# Stepwise mutation of a nanobody against an aldo/keto reductase

The target was an aldo/keto reductase from Pseudomonadota.

Target sequence: MADEILAEAGYRVEGIQNHYSLLYRSSEQAGILDYCHDHGISFFAYMVLEQGALTGKYSPENPLPHGSIRAKIYNGMLAQLRDLTEKLAAIGQSHGATASDVAIAWAIAKGTTPIVGITKSHHIDGLLRAKGIVLTSEEIAELETLADAANVNTRGVWEREM

Starting nanobody, numbered sequentially along the chain: EVQLVESGGGLVQAGDSLRLSCTASGRTINLYIVAWFRQAPGKEREFVSVILPVFDVTDYADSVRGRFSISADSAKNTVYLQMNSLKPEDTAVYYCAVVNVESEPDERDPDDWDHWGQGTQVTVSS

Predicted complex (target, then binder):
């Protein structure tokens, strides 16, 4: 059994895998994060960067590529995300890191194990940097406040039941 | 690592329908963006369709739009390609491919996809 295999749909006894990010906190709100913590169950978070929307590299002036499925999902909310992505970048700068690193570090601070970029390409360095970032309680609260204030609506996107 | 097995290929007549399956093992398809590509003899691999199972958002190459439909069944860890109104030019080996859901691929570029199935042959006779 490969160590990275959490097998299908989070059915392994050691953990579950759910969508979790600053923009999508359903598992937290449903008490699943607390349940996993209390029972020694790993929570593996995917979509932590919302396919680049939380990296700060996209904006209404520089949107996701036209014709991509990512553009269909995220281009309409980029203006609403500006305060959040700017704060992620500012916190990143104070840690010698990027906005992406901070978003990943936030997910770690919430008690999850992010599943981000463990391919050969370019995400392994970001995970290593994020593991080295210790966010303060005030930084976490500020990010969550800005994420809530962004008021983006993910309900119009098809979400899979757990 | 994730492993992908395509099935459902075969020999059919023009105008027929066929459904391909791509079943993943080792990892859930919810961790990935999933695409179908095809390669006709003597040609380069070309994009057919893409799905992001987490959001159930899809797209298609213009040559198949309106005839092909991609879908996912997370409970079976399987992505389907329903191919209707098949034409001889649809004859190809069909591959499913995945890339991590956080990747930012050029969805139409085969080089941006990390894992591939071994393919299933579709032959459409006139």
């Amino acid at each position: 059994m490969a160590d990275e295999i959490l097998a299908e749909a989070g059915y392994r006894v050691e953990g579950i895998q759910n969508h979790y990010s600053l923009l999508y906190r359903s598992s937290e709100q449903a008490g699943i994060l607390d349940y996993c913590h209390d029972h020694g169950i790993s929570f593996f978070a995917y979509m932590v960067l919302e396919q680049g929307a939380l990296t700060g590299k996209y904006s209404p002036e520089n949107p996701l590529p036209h014709g991509s499925i990512r553009a269909k999902i995220y281009n309409g909310m980029l203006a609403q995300l500006r305060d959040l992505t700017e704060k992620l970048a500012a916190i990143g700068q104070s840690h010698g890191a990027t906005a992406s690193d901070v978003a990943i570090a936030w997910a770690i601070a919430k008690g999850t194990t992010p599943i981000v970029g463990i391919t050969k390409s370019h995400h392994i360095d970001g995970l290593l940097r994020a593991k080295g970032i210790v966010l303060t309680s005030e930084e976490i609260a500020e990010l969550e406040t800005l994420a809530d204030a962004a008021n983006v609506n993910t309900r119009g996107v098809w979400e899979r039941e757990m | 690592e994730v492993q992908l097995v395509e099935s459902g290929g075969g020999l059919v007549q023009a105008g027929d329908s066929l459904r391909l399956s791509c079943t993943a093992s080792g990892r859930t398809i919810n961790l990935y963006i999933v695409a179908w590509f095809r390669q006709a003899p003597g040609k380069e691999r070309e994009f057919v369709s893409v799905i992001l199972p987490v959001f159930d958002v899809t797209d298609y190459a213009d040559s198949v739009r309106g005839r092909f439909s991609i879908s996912a069944d997370s409970a079976k860890n399987t992505v389907y390609l329903q191919m209707n109104s098949l034409k001889p030019e649809d004859t190809a080996v069909y591959y499913c491919a995945v890339v991590n859901v956080e990747s930012e691929p050029d969805e139409r570029d085969p080089d941006d996809w990390d894992h591939w199935g071994q393919g299933t042959q579709v032959t459409v006779s006139s």

All structures and mutation effects described here were predicted by computation, and none was measured.

## Step 1: Leu52 to Tyr and Asp59 to Ser

In the binder's CDR2, Leu52 grazed target Gln51, Ile69 and Ile73, while Asp59 formed a salt bridge with target Lys72. Given both mutations, predicted binding dropped sharply, and the starting design remained the parent.

The mutant could not be placed reliably on the target, so no contacts explain the loss. The bulky ring, the removed charge or both may have been responsible.

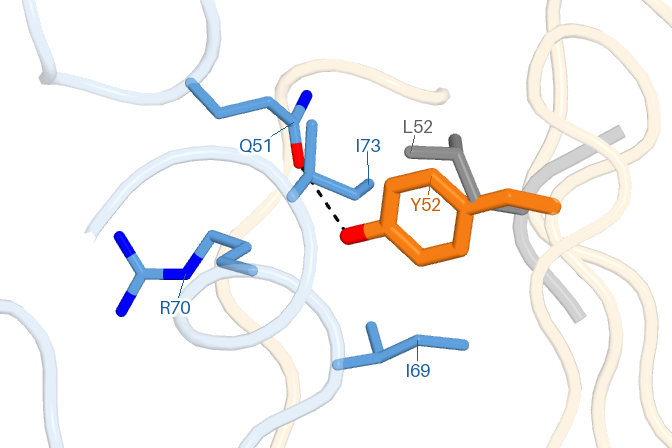
Leu52 to Tyr, with the old side chain gray, the new one orange and target Gln51, Ile69, Arg70 and Ile73 blue. Each close-up shows one of several predicted models, with close polar atoms joined by dashes; the text goes by what most predictions agree on, which may be fewer bonds.

## Step 2: Val101 to Ile

Val101, in CDR3, rested against target Met47. With Ile there, the binder was predicted to hold the target less firmly, and the parent was kept.

Ile101 retained Met47 and added packing and a backbone hydrogen bond with target Gln51. These gains do not explain the decline, though a larger branched side chain may have strained the loop.

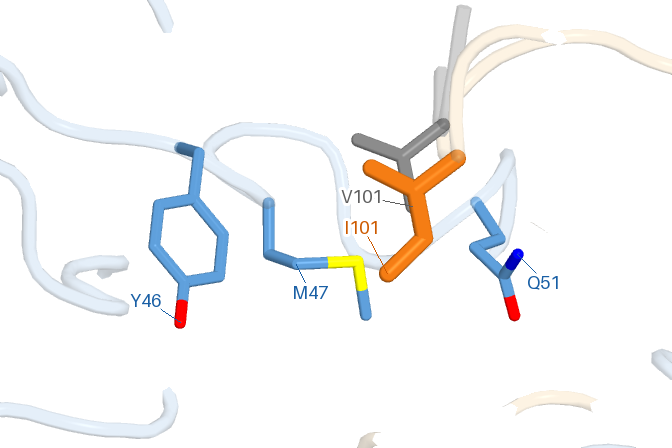
Val101 to Ile beside target Tyr46, Met47 and Gln51.

## Step 3: Val57 to Asn

Val57, in CDR2, lay against target Ile69, Lys72 and Ile73. The call for Asn was that predicted binding was down, so Val stayed.

Asn57 still met both isoleucines but lost Lys72. A polar amide probably suited this greasy helix face less well than valine did.

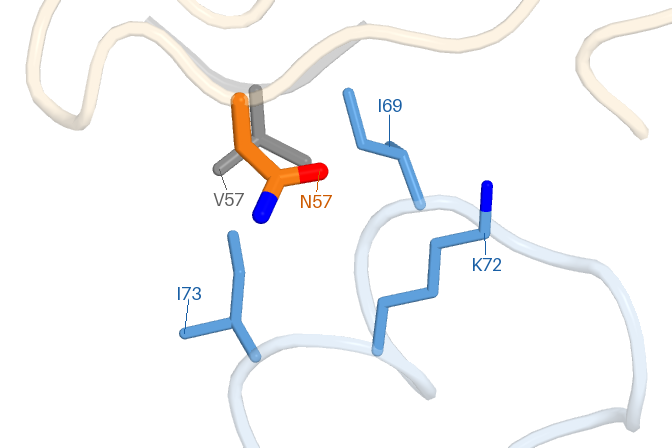
Val57 to Asn beside target Ile69, Lys72 and Ile73.

## Step 4: Gly26 to Gln and Ile33 to Leu

In CDR1, Gly26 had no stable contact, and Ile33 only brushed target Gln51 and Ile69. Computed binding stayed about level with the pair, and neither was adopted.

Binder residues 26 to 28 gained backbone hydrogen bonds to target Tyr11, while Leu33 just reached Gln51. The added bonds apparently brought little net benefit.

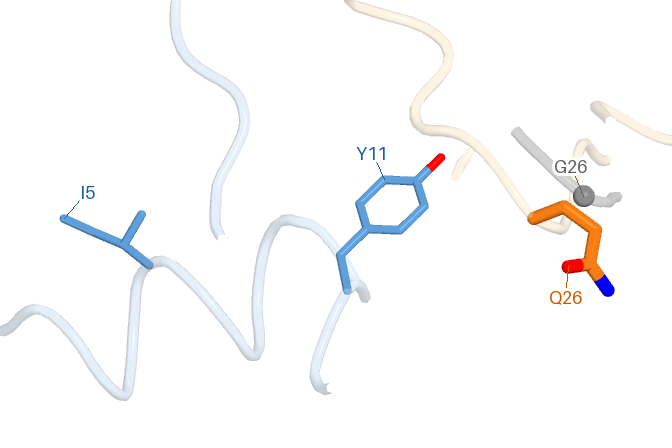
Gly26 to Gln with target Ile5 and Tyr11.

## Step 5: Val101 to Pro

The parent's Val101 still leaned on target Met47. With Pro, the binder held the target more firmly in the prediction, and this design became the parent.

Pro101 sat against target Gln51 instead. Binder Thr28, Leu52 and Val54 gained packing with target Gln17, Ile73 and Met47, respectively, although binder Glu102 lost its hydrogen bond to the Met47 backbone. Removing the branched side chain may have let the loops settle better.

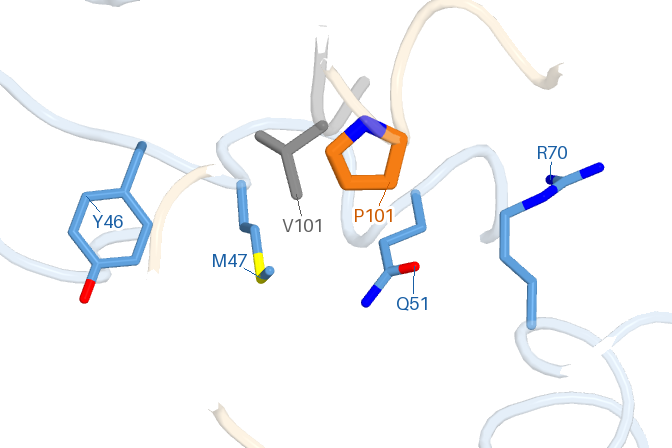
Val101 to Pro with target Tyr46, Met47, Gln51 and Arg70.

## Step 6: Asn30 to Val

Asn30, in CDR1, touched target Tyr46. For Val, predicted binding came out essentially flat, and Asn was retained.

Val30 made only glancing contact with Tyr46. Elsewhere, binder Val54 gained target Trp158, while binder Thr28 and Leu31 lost Gln17 and Ile115. Such shifts may have cancelled out.

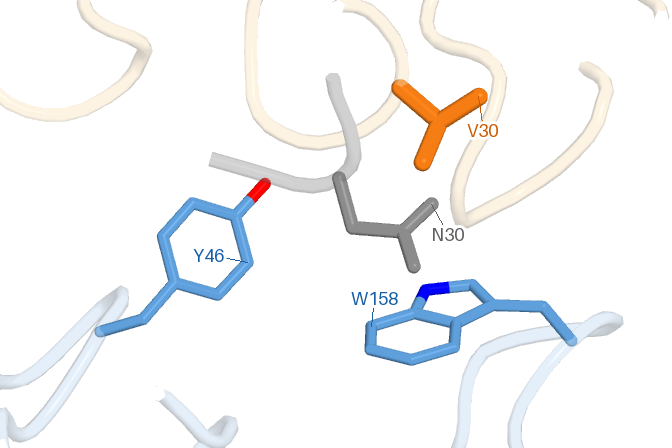
Asn30 to Val near target Tyr46 and Trp158.

## Step 7: Leu52 to Asp

In the current parent, CDR2 Leu52 pressed against target Gln51 and Ile73. Given Asp, predicted binding rose, and the mutation was carried forward.

Asp52 hydrogen-bonded to Gln51 and stayed against Ile73. Binder Ile33 also gained packing with target Ile69, and binder Val54 formed a main-chain hydrogen bond with target Trp158. A short polar group seemed a better partner for the Gln51 amide than a hydrocarbon.

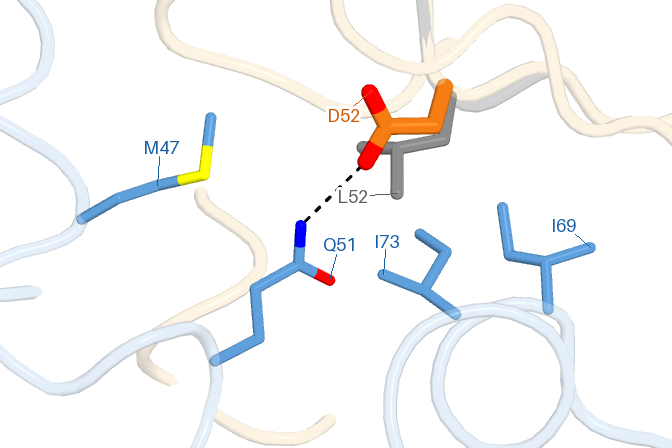
Leu52 to Asp among target Met47, Gln51, Ile69 and Ile73.

## Step 8: Phe55 to Met

Phe55, in CDR2, nestled among target Met47, Ile73, Thr154 and Gly156. With Met, the binder was expected to hold the target less firmly, so Phe stayed.

Met55 kept Ile73 and Thr154, reached target Arg155 and made a backbone hydrogen bond to Arg160, but lost Met47 and Gly156. Binder Val54 also lost its Met47 contact and Trp158 bond. The rigid ring probably filled this space and supported its neighbour better than a flexible chain could.

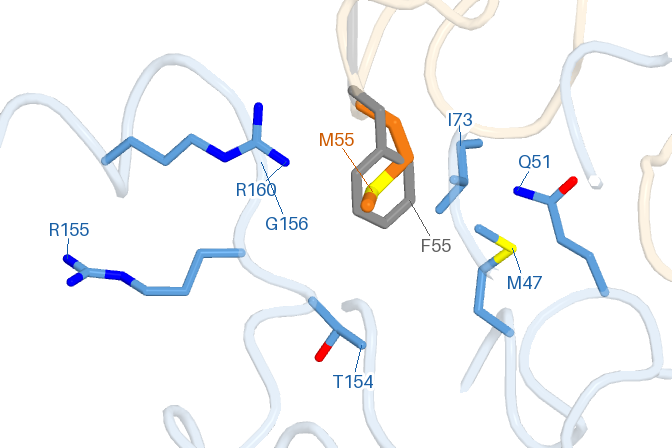
Phe55 to Met with target Met47, Ile73, Thr154, Arg155, Gly156 and Arg160.

## Step 9: Pro101 to Thr and Glu102 to Pro

In CDR3, Pro101 touched target Gln51, and Glu102 hydrogen-bonded to the target backbone from Val48 to Gln51. The call for this pair was that predicted binding was far down, and the parent stood.

Thr101 lay against target Met47 and Gln51, while Pro102 met only Val116. Proline has no carboxylate to accept hydrogen bonds from that loop, which was a likely cause, although the effect of Thr101 was not isolated.

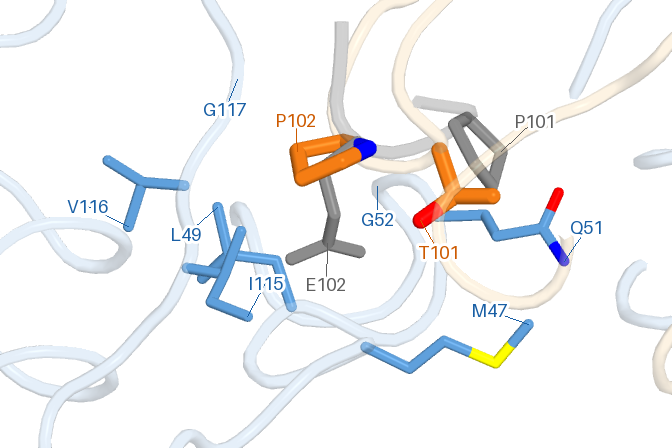
Pro101 to Thr and Glu102 to Pro with target Met47, Leu49, Gln51 and Val116.

## Step 10: Val50 to Trp

Val50, in CDR2, rested on target Ile69. Modelled binding fell steeply with Trp, and the mutation was discarded.

Trp50 kept Ile69 and reached target Lys72, while binder Glu104 lost its packing against target Tyr58. The contacts alone hardly explain so large a drop, but the indole may have been too big to sit comfortably against the helix.

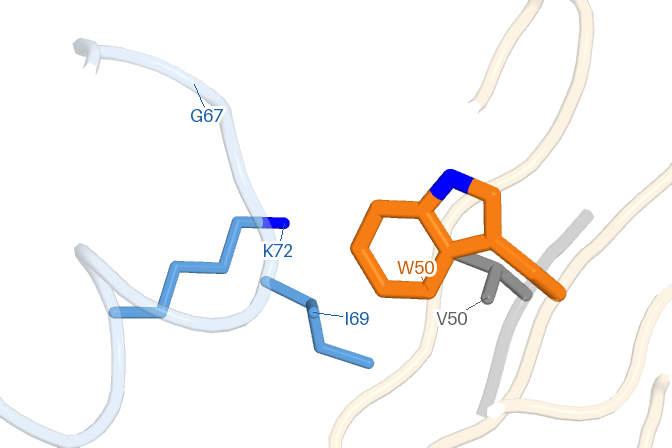
Val50 to Trp beside target Gly67, Ile69 and Lys72.

## Step 11: Asn100 to Lys

Asn100, in CDR3, lay against target Gly117. With Lys, the binder's predicted hold on the target was weaker, and the parent was unchanged.

Lys100 touched target Ile115 as well as Gly117. However, binder Glu102 lost its hydrogen bonds to the target backbone at Val48, Leu49 and Glu50, bonding to Met47 instead. The long, positive side chain may have drawn that carboxylate out of place.

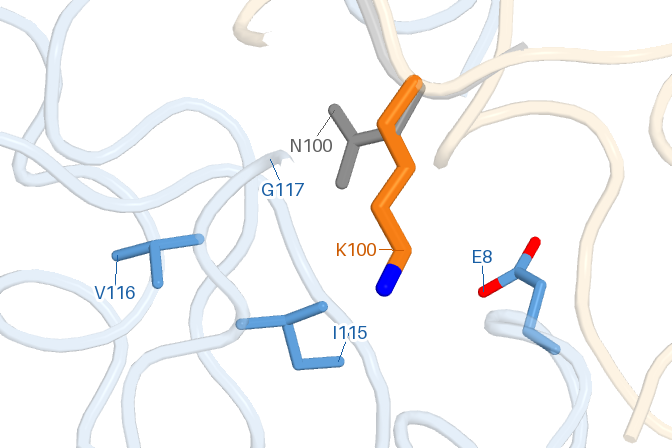
Asn100 to Lys with target Glu8, Ile115, Val116 and Gly117.

## Step 12: Val54 to His and Val57 to Tyr

In CDR2, Val54 touched target Met47 and Glu159 and paired its backbone with Val157 and Trp158. Val57 covered target Ile69, Lys72 and Ile73. For the two mutations together, computed binding was down, and both valines stayed.

His54 added hydrogen bonds to the target backbone at Thr154 and Gly156 but lost the Trp158 bond. Tyr57 lost Lys72, as Asn57 had, and binder Thr58 lost its backbone bond to that lysine. Either larger side chain could have displaced the loop.

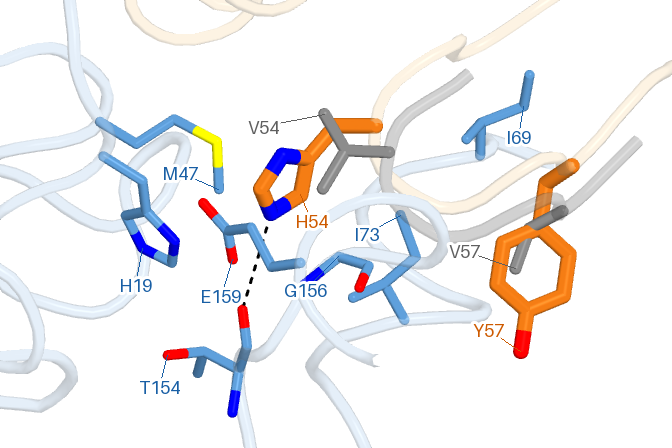
Val54 to His and Val57 to Tyr with target His19, Met47, Ile69, Ile73, Thr154, Gly156 and Glu159.

## Step 13: Leu31 to Met and Glu102 to Asp

CDR1 Leu31 sat against target Tyr46 and Ile115, and CDR3 Glu102 bonded to the target backbone from Val48 to Gln51. Given both mutations, predicted binding rose, and this design became the parent.

Met31 kept the same partners. Asp102 preserved the hydrogen bonds but no longer packed against Gln51, and binder Asn100 gained a hydrogen bond to the target Ile115 backbone. The shorter acid may have seated CDR3 better, or methionine may have fitted more easily. Neither was tested alone.

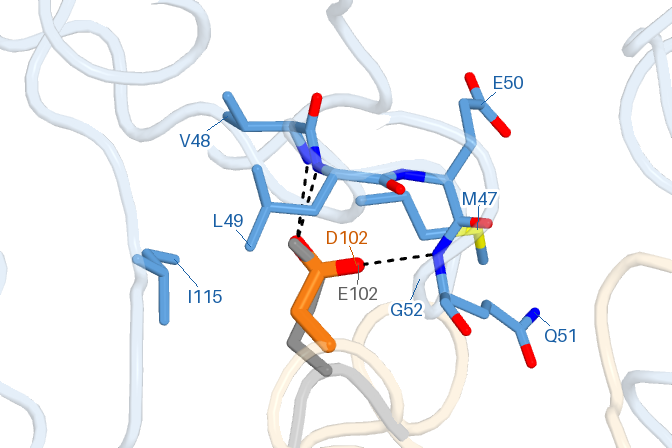
Glu102 to Asp with target Met47 through Gly52 and Ile115.

## Step 14: Pro101 to Gly

Binder Pro101 rested on target Gln51. With Gly, the binder was predicted to hold the target about as firmly, and Pro was kept.

Gly101 only skimmed target Gln51 and Arg70, and binder Met31 gained target Gln17. This suggested that proline's earlier benefit came more from removing valine's branched bulk than from its own rigidity or packing.

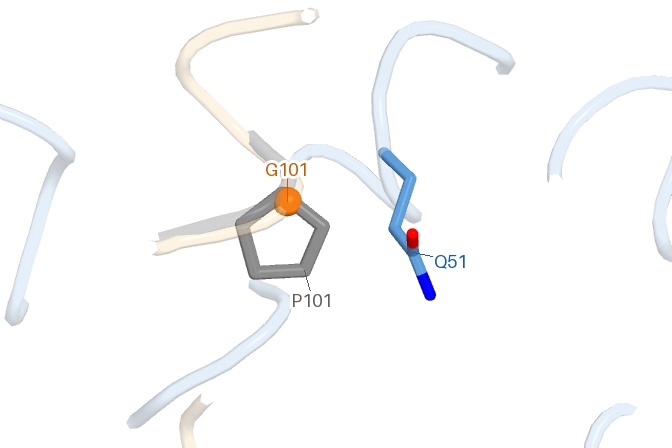
Pro101 to Gly beside target Gln51.

## Step 15: Thr28 to Ser and Asp59 to Gln

CDR1 Thr28 touched target Gln17 and made a backbone hydrogen bond to it. CDR2 Asp59 by now only grazed target Gly67, Ile69 and Lys72. The call was that predicted binding was roughly flat, and the parent was retained.

Ser28 had no lasting contact, Gln59 hydrogen-bonded to the Gly67 backbone, and binder Met31 picked up Gln17. Either both positions were tolerant or their effects offset each other.

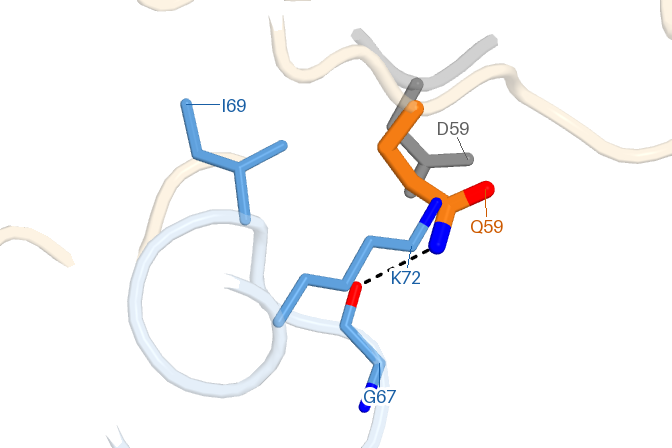
Asp59 to Gln near target Gly67, Ile69 and Lys72.

## The final design and what the target favors

The best design came from step 13. It carried Leu31 to Met, Leu52 to Asp, Val101 to Pro and Glu102 to Asp. Its interface was confidently modelled, and its predicted binding was far better than that of the starting nanobody.

Final sequence: EVQLVESGGGLVQAGDSLRLSCTASGRTINMYIVAWFRQAPGKEREFVSVIDPVFDVTDYADSVRGRFSISADSAKNTVYLQMNSLKPEDTAVYYCAVVNPDSEPDERDPDDWDHWGQGTQVTVSS

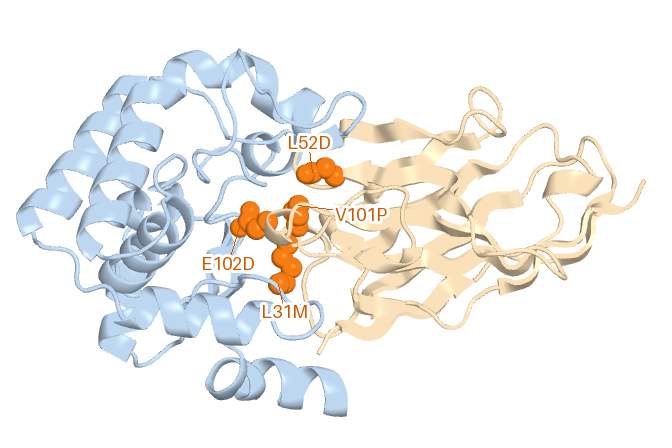
The final complex, with the target pale blue, the binder pale orange and side chains that differ from the start as orange spheres.

In CDR3, the predictions favor an acid at binder position 102 facing the target backbone from Val48 to Gln51, preceded by Asn at 100 and Pro or Gly at 101. Binder Glu104, salt-bridged to target Lys57 and Arg70, and Glu107, against target Ser68 and Ile69, also contributed contacts but were never varied.

In CDR2, they favor Asp at 52 for target Gln51, an aromatic ring at 55 between target Met47 and Ile73, and compact hydrophobic side chains at 50 and 57 against the Ile69 helix. Binder Val54 supplied backbone pairing with target Val157 and Trp158. CDR1 appeared more tolerant, with a hydrophobic residue at 31 covering target Tyr46 and Ile115.

The predictions argue against great bulk at binder position 50, Met at 55, Asn at 57, Lys at 100 and Val or Ile at 101. Large rings at 52, 54 or 57 and Pro at 102 also look risky, though each was tried only alongside another mutation.